Substitutions in a minibinder against hydroxyisourate hydrolase

The target, hydroxyisourate hydrolase from leotiomyceta: MPRNPTSEHSHERLQAVSSQITPQSTSPLHITKMAERDPITCHALDTTTGRPASGINVSLICLSEESTIFRAITNADGRIANWRNEQDNVASKKVGELIVEGGKIKNQNLPMGSTMWKLRFETGAYYGYENTFFPCVELNFVVKEGEHFHVPLLLGPYSYTTYRGS

The starting 69-residue minibinder: SLGPDGYAYMPVINVKPQPDGSFRLLVLVLRIDKDGDFEPKTLDPLEAKDPEELREVIREVHQAADPVN

Predicted structure:
């Protein structure tokens, strides 16, 4: 019967994992994220590969007024920073304009200056409909006028996670 | 919550059972800033021979990602 081999093996494994997690450098890319971006952004990661979930068609829908629809596709980094109004004409409004206009309308259970939004990720098209439980992923959330809202999606074919920074 | 370096670290663990009863683990660690944006890092693959070791490996990954123990 072996004596305490698990504790030595576990200690060595813990140290090997820990060394990989220690931050060694600062990413310079955070500066480029501050460029002209819409108030609502998202970032998708394919958790099965550890790589950006690039090429997902995403709709951003304003639920506070007539369900205005914006569209975009996740870029090579799995990100969307700017949205295109589906009604591509001179009268069409931008995301920031709808946040301001919708924030003037009192919504039950929501503070003044708040608007309700939905993201719809076309995950079935991304993985192939036969390769995922999720033909789409929809996230409903509230934004406040004057703030930036970043929506992360940690995506797998059979599970997903989102979270809010503080 | 953010640690002393201004980041939080969240492990994402994918467990793939093998035909012989063992497990392979793909482990990502997300470095998360105050706005909720993240930078992922894929760790070297991990293995566990049975469910008991699997639980131990998962615990160790979470321990290693926690800046305060």
């Amino acid at each position: 019967m072996p004596r305490n081999p698990t504790s030595e093996h576990s200690h060595e494994r813990l140290q090997a994992v820990s060394s990989q997690i220690t931050p060694q450098s600062t990413s310079p890319l955070h500066i480029t994220k501050m460029a002209e971006r819409d108030p609502i952004t998202c970032h998708a990661l394919d958790t099965t590969t550890g790589r950006p979930a690039s090429g997902i068609n995403v709709s951003l829908i304003c639920l506070s007024e007539e369900s205005t629809i914006f569209r975009a596709i996740t870029n090579a980094d799995g990100r969307i920073a700017n949205w295109r109004n589906e009604q591509d004409n001179v009268a069409s409004k931008k995301v920031g304009e709808l946040i301001v206009e919708g924030g003037k309308i009192k919504n039950q259970n929501l503070p003044m200056g708040s608007t309700m939004w939905k993201l719809r990720f076309e995950t079935g098209a991304y993985y192939g409909y036969e390769n995922t439980f999720f033909p789409c992923v929809e996230l409903n959330f509230v934004v406040k006028e004057g703030e930036h809202f970043h929506v992360p999606l940690l995506l797998g074919p059979y599970s997903y996670t989102t979270y809010r920074g503080s | 919550s953010l640690g002393p370096d201004g980041y939080a670290y969240m492990p994402v663990i994918n467990v793939k059972p093998q035909p012989d009863g063992s497990f392979r683990l793909l482990v990502l660690v997300l470095r998360i800033d105050k706005d909720g944006d993240f930078e992922p890092k894929t760790l070297d693959p991990l293995e566990a021979k049975d469910p008991e070791e699997l639980r131990e490996v998962i615990r160790e990954v979470h321990q290693a990602a926690d800046p305060v123990n």

The site spans a target helix bearing Arg13, Leu14 and Val17, strands bearing His43, Leu45, His150 and Leu154, and loops that include Ile21, Thr47 and Tyr163. The binder meets it with three strands and a helix. All structures and outcomes here are computed predictions about the interface, not measurements. Each design is made from the best so far, called the reference, and compared with it.

1. Binder Leu26 grazes target Thr47 to Thr49, and binder Pro40 rests on Leu45. If we change leucine 26 to proline and proline 40 to phenylalanine, does the predicted hold differ? Result: Yes, it loosens. Phe40 reaches target Leu45, Arg51 and Pro52, but Pro26 has no lasting contact. Proline lacks a backbone NH and may unsettle the binder's second strand.

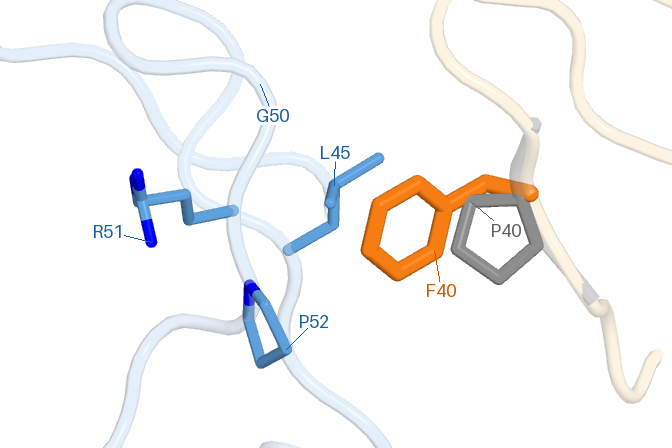
Proline 40 to phenylalanine, with the old side chain gray, the new one orange, and target Leu45, Arg51 and Pro52 blue. These views use one predicted model apiece and draw its polar contacts as dashes; the text goes by what most predictions agree on, which may be fewer bonds.

2. Binder Phe38, in the third strand, lies against target His43, Leu45, Pro152 and Leu154, while the binder helix's Glu56 touches Thr6 and hydrogen-bonds to Ser10. Which way does predicted affinity move with phenylalanine 38 to tyrosine and glutamate 56 to aspartate? Result: Sharply downward. The binder cannot be placed reliably on the target, so there are no contacts to explain the drop.

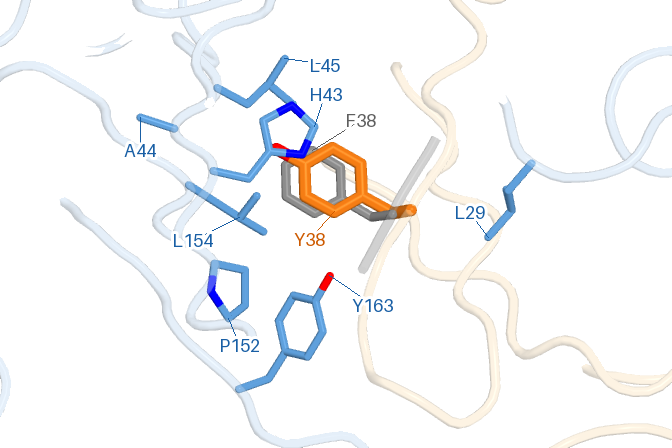
Phenylalanine 38 to tyrosine, among target His43, Leu45, Pro152 and Leu154.

3. The binder's loop residue Asp35 skims target His150 and Gly165, and its strand residue Asp44 meets Gln20, with a backbone hydrogen bond. Should aspartate 35 to glutamate and aspartate 44 to leucine keep, gain or lose binding? Result: A gain is predicted, and this becomes the reference. Glu35 forms a salt bridge with target Arg37, and Leu44 settles on target Val17. Longer reach for the acid and a nonpolar partner for the valine may both help.

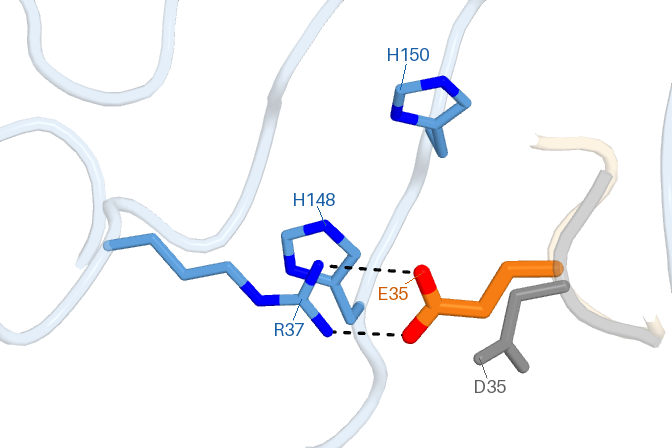
Aspartate 35 to glutamate, near target Arg37, His148 and His150.

4. Binder Val12, in the first strand, touches target Thr47, and binder Glu35 pairs with Arg37. With valine 12 to isoleucine and glutamate 35 to leucine, does the design lose or gain affinity? Result: It loses predicted affinity. Ile12 adds target Leu154, but Leu35 cannot form the salt bridge, which probably outweighs the extra packing.

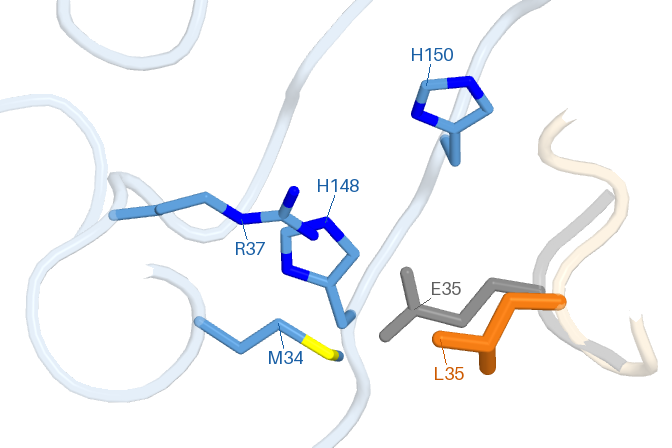
Glutamate 35 to leucine, near target Met34, Arg37 and His150.

5. Binder Lys34 bonds through its backbone to target Ser166, while binder Asp37 hydrogen-bonds to His43 and His150 and pairs with Arg79. Would lysine 34 to glutamate and aspartate 37 to histidine give a firmer modelled hold? Result: No, a weaker one. Glu34 keeps the backbone bonding, but His37 merely leans on target His150, and binder Glu35 loses its salt bridge. This basic, polar patch seems to prefer an acid at 37.

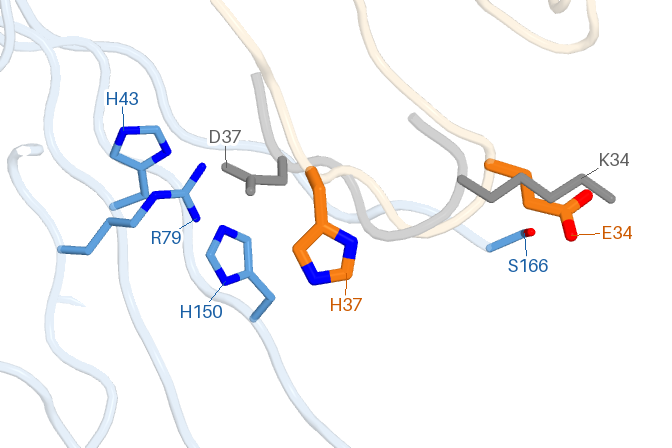
Aspartate 37 to histidine and lysine 34 to glutamate, with target His43, Arg79, His150 and Ser166.

6. Binder Phe38 covers the patch around target Leu45, while Pro67, in the binder's helix, has no stable contact. Do phenylalanine 38 to tryptophan and proline 67 to arginine improve binding, or are they a liability? Result: They improve predicted binding and are carried forward. Trp38 hydrogen-bonds to the backbone of target His43 and contacts His43, Ala44, Leu45, Pro52 and Leu154. Arg67 hydrogen-bonds to target Ser18, and binder Val68 meets Ile21 and Pro23. A broad ring with an NH donor plausibly suits the patch, though either substitution could be responsible.

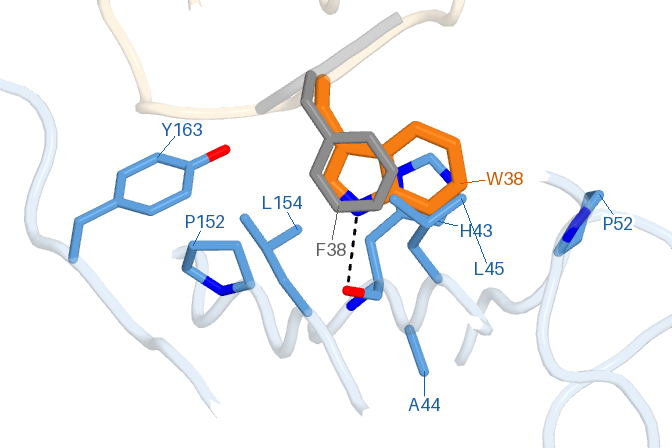
Phenylalanine 38 to tryptophan, among target His43, Ala44, Leu45, Pro52 and Leu154.

7. Binder Leu30, in the second strand, shares target Leu45 and Leu154 with Trp38. If we change leucine 30 to valine and tryptophan 38 to asparagine, does the predicted hold differ? Result: Yes, it weakens greatly. Val30 keeps only target Leu45, and Asn38 trades the ring's contacts for a hydrogen bond to target Tyr163. The smaller side chains probably leave the hydrophobic patch poorly covered.

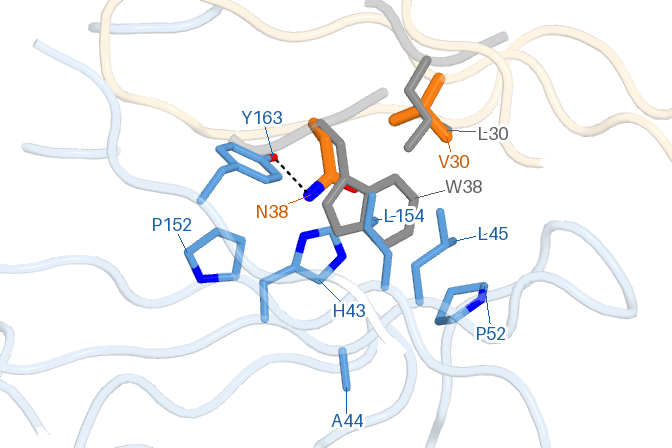
Tryptophan 38 to asparagine and leucine 30 to valine, with target His43, Leu45, Leu154 and Tyr163.

8. Binder Tyr7 hydrogen-bonds to target Thr26, and binder Val12 now only brushes Thr47 and Leu154. Which way does computed affinity move with tyrosine 7 to isoleucine and valine 12 to histidine? Result: Downward. Ile7 loses contact, and His12 meets target Thr47 as binder Asn14 lets go of it. The missing tyrosine hydroxyl may be part of the cost.

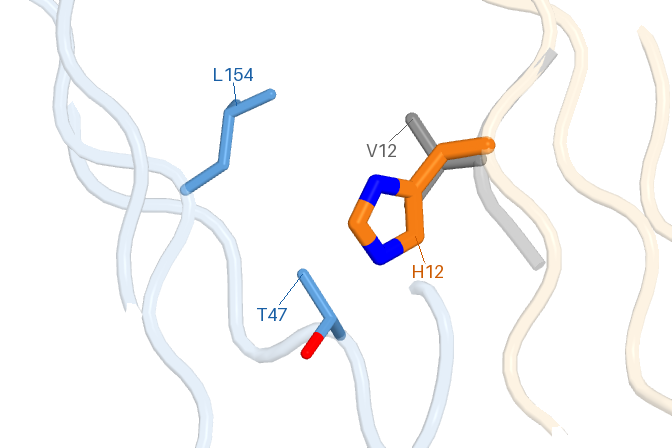
Valine 12 to histidine, beside target Thr47 and Leu154.

9. Binder Trp38 spans the target's Leu45 patch, and the binder helix's Glu53 forms a salt bridge with Arg13. Should tryptophan 38 to tyrosine and glutamate 53 to lysine keep, gain or lose binding? Result: A large loss is expected. Tyr38 remains well packed and hydrogen-bonded, so its contacts offer little explanation. Lys53 loses target Arg13, and repulsion between the positive charges may contribute.

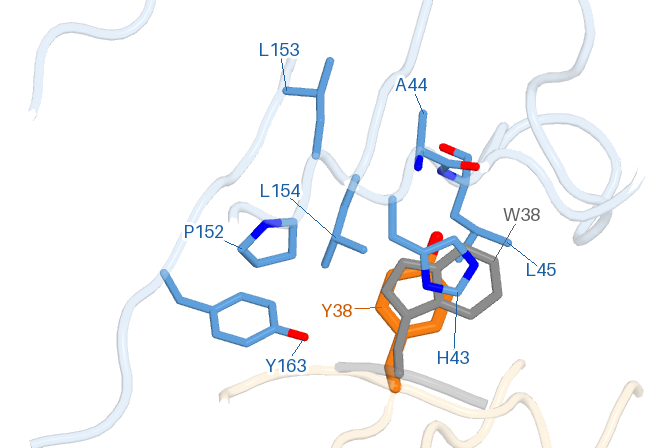
Tryptophan 38 to tyrosine, among target His43, Ala44, Leu45 and Pro152.

10. Binder Leu28 touches target Gly50, and binder Thr42 lies against Gln20, hydrogen-bonding to its backbone. With leucine 28 to methionine and threonine 42 to valine, does the design lose or gain affinity? Result: It gains predicted affinity and becomes the reference. Met28 reaches target Thr47 as well as Gly50, and Val42 sits against target Val17 and Ile21. Methionine's flexible reach and valine's match to nonpolar neighbors could each contribute.

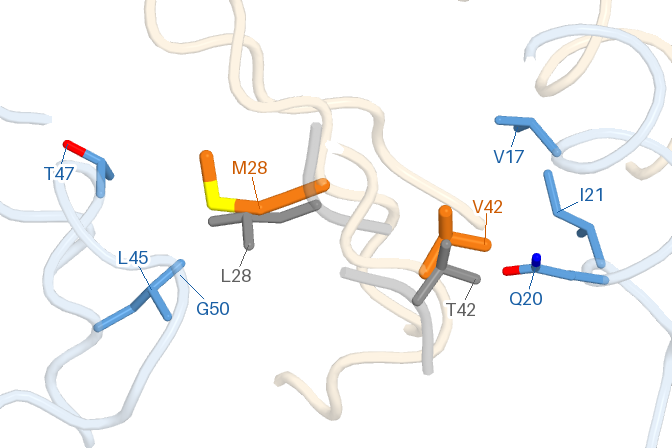
Leucine 28 to methionine and threonine 42 to valine, with target Val17, Ile21, Thr47 and Gly50.

11. Binder Leu26 rests on target Thr49, and binder Leu44 on Val17. Would leucine 26 to serine and leucine 44 to isoleucine give a firmer modelled hold? Result: No, a much weaker one. Ile44 keeps target Val17 and adds Arg13, but Ser26 falls out of contact. Since proline also disengages here, position 26 may need leucine's nonpolar bulk.

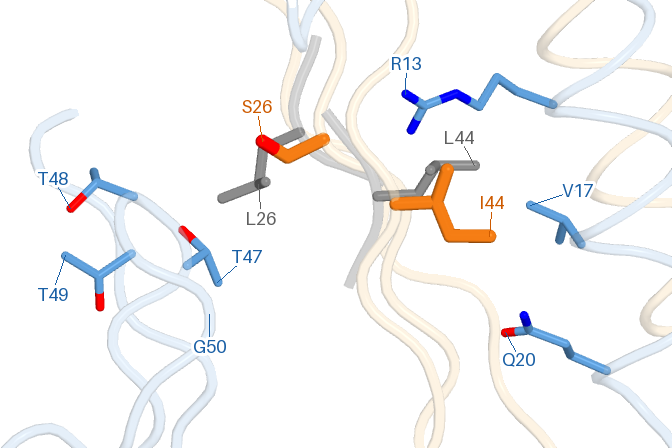
Leucine 44 to isoleucine and leucine 26 to serine, with target Arg13, Val17 and Thr49.

12. In the binder's third strand, Leu43 grazes target Thr49 and Gly50, and Leu46 lies against target Arg13. Do leucine 43 to phenylalanine and leucine 46 to isoleucine help binding, or are they a liability? Result: They are a predicted liability. Phe43 meets target Gly50 and Ile46 keeps Arg13, but binder Trp38 loses target Leu154. The new shapes may shift how the strand sits.

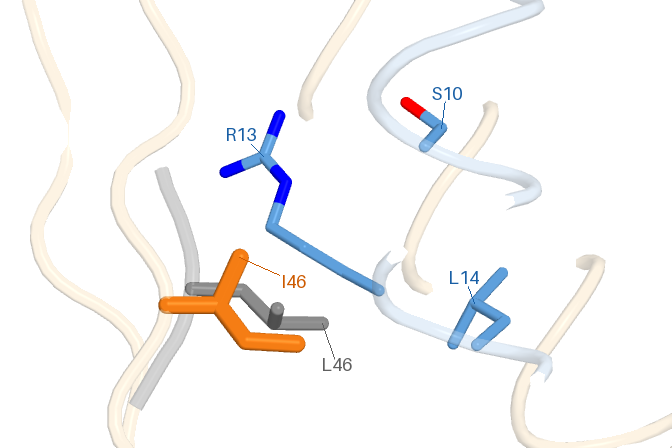
Leucine 46 to isoleucine, near target Ser10, Arg13 and Leu14.

13. Binder Trp38 covers the target's Leu45 patch, while binder Glu53 now just skims Thr6, Ser7 and Ser10. If we change tryptophan 38 to isoleucine and glutamate 53 to aspartate, does the predicted hold differ? Result: Yes, it drops steeply. Asp53 gains a salt bridge with target Arg13, and Ile38 touches target Leu45, Pro152 and Leu154 but misses Ala44 and Pro52. The charge pair apparently cannot make up for the ring.

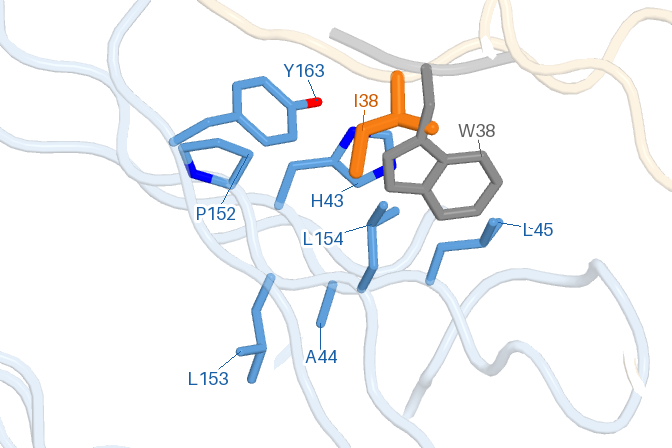
Tryptophan 38 to isoleucine, among target His43, Leu45, Pro152 and Leu154.

14. Binder Glu35 pairs with target Arg37, and binder Trp38 lies across His43, Leu45 and their neighbors. Which way does predicted affinity move with glutamate 35 to histidine and tryptophan 38 to leucine? Result: Far downward. His35 loses the salt bridge. Leu38 bonds through its backbone to target His43, but its packing is confined to Leu154 and Tyr163. Both losses probably matter.

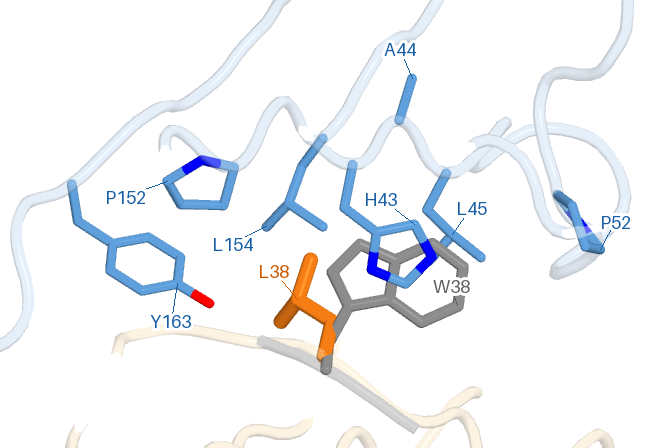
Tryptophan 38 to leucine, among target His43, Leu45, Leu154 and Tyr163.

15. Binder Asn14 touches target Thr47, and binder Leu44 touches Val17. Should asparagine 14 to serine and leucine 44 to phenylalanine keep, gain or lose binding? Result: A loss is predicted. Ser14 hydrogen-bonds to the backbone of target Thr47, and Phe44 covers target Ala16 and Val17. These reasonable-looking contacts do not explain the decline.

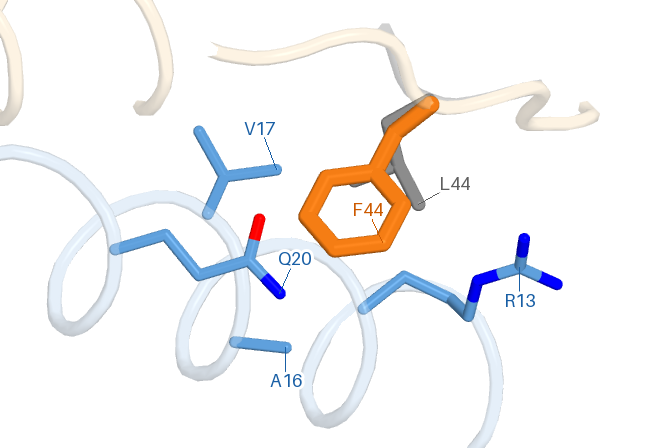
Leucine 44 to phenylalanine, near target Arg13, Ala16, Val17 and Gln20.

16. Binder Gly36 makes a backbone hydrogen bond to target Tyr163, and binder Glu53 lightly brushes the target helix. With glycine 36 to isoleucine and glutamate 53 to threonine, does the design lose or gain affinity? Result: It loses computed affinity. Ile36 keeps the bond and presses against target His150, Pro152, Tyr163 and Arg164, while Thr53 meets target Ser7. However, binder Lys34 loses its backbone-to-backbone bond with Ser166, suggesting that the added bulk displaces the target's tail.

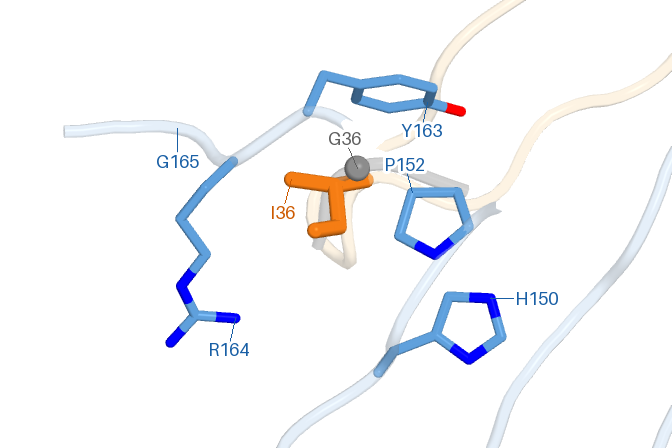
Glycine 36 to isoleucine, among target His150, Pro152, Tyr163 and Arg164.

17. In the binder's second strand, Arg31 grazes target Gln24 and Ile32 rests on target Tyr163. Would arginine 31 to alanine and isoleucine 32 to methionine give a firmer predicted hold? Result: No, a far weaker one. Ala31 loses touch, Met32 keeps Tyr163, and binder Trp38 slips off target Leu154. These modest changes do not fully explain so large a drop.

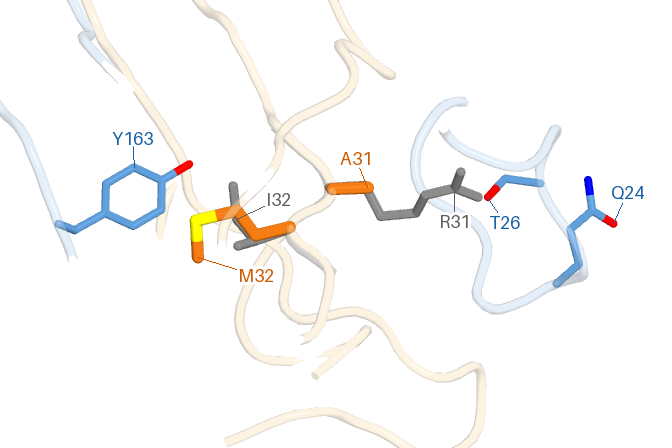
Isoleucine 32 to methionine and arginine 31 to alanine, with target Gln24, Thr26 and Tyr163.

18. Binder Leu30 contacts target Leu45 and Leu154, and the binder helix's Ala64 skims Val17 and Ser18. Do leucine 30 to alanine and alanine 64 to threonine improve binding, or are they a liability? Result: They are predicted to be a serious liability. Thr64 meets target Ser18, but Ala30 no longer reaches the target. As in the valine design, shortening residue 30 probably uncovers hydrophobic surface.

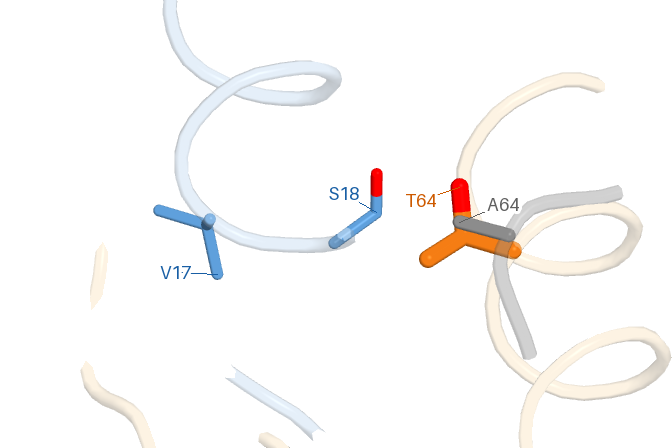
Alanine 64 to threonine, beside target Val17 and Ser18.

The best overall is design 10, predicted to bind far better than the start, with a confidently modelled interface. It carries Met28, Glu35, Trp38, Val42, Leu44 and Arg67 from designs 3, 6 and 10.

Its sequence: SLGPDGYAYMPVINVKPQPDGSFRLLVMVLRIDKEGDWEPKVLLPLEAKDPEELREVIREVHQAADRVN

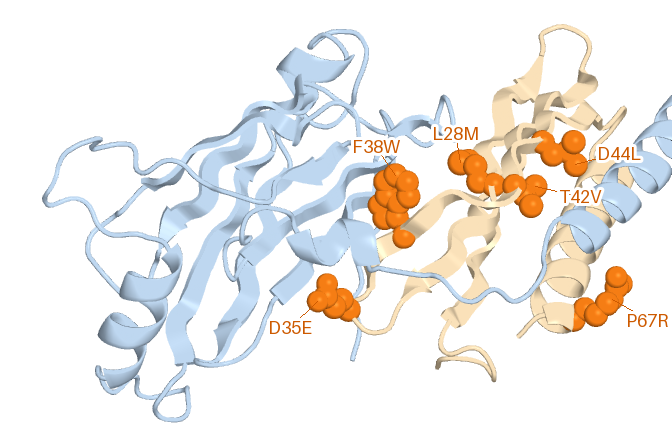
The final complex, with the target pale blue, the binder pale orange, and side chains that differ from the start as orange spheres.

What does this target want? Substitutions come in pairs here, so each preference is an inference. On the target's strands, the predictions favor binder tryptophan at 38 and leucine at 30, covering Leu45 and Leu154. Beside them, they favor binder acids: aspartate at 37 for target His43, Arg79 and His150, and glutamate at 35 for target Arg37. Binder Ile32, Gly36 and the backbone of Lys34 hold the target's tail.

Along the target helix, the predictions favor nonpolar binder Val42 and Leu44 against Val17, with binder Arg67 donating a hydrogen bond to Ser18. The target's Thr47 to Gly50 stretch appears to suit binder Leu26 and Met28.

The predictions argue against shrinking binder residues 26, 30 or 38, removing the acids at 35 and 37, or crowding position 36. Extra contact alone is a poor guide, since several designs that add bulk touch new target residues and are still predicted to bind less well.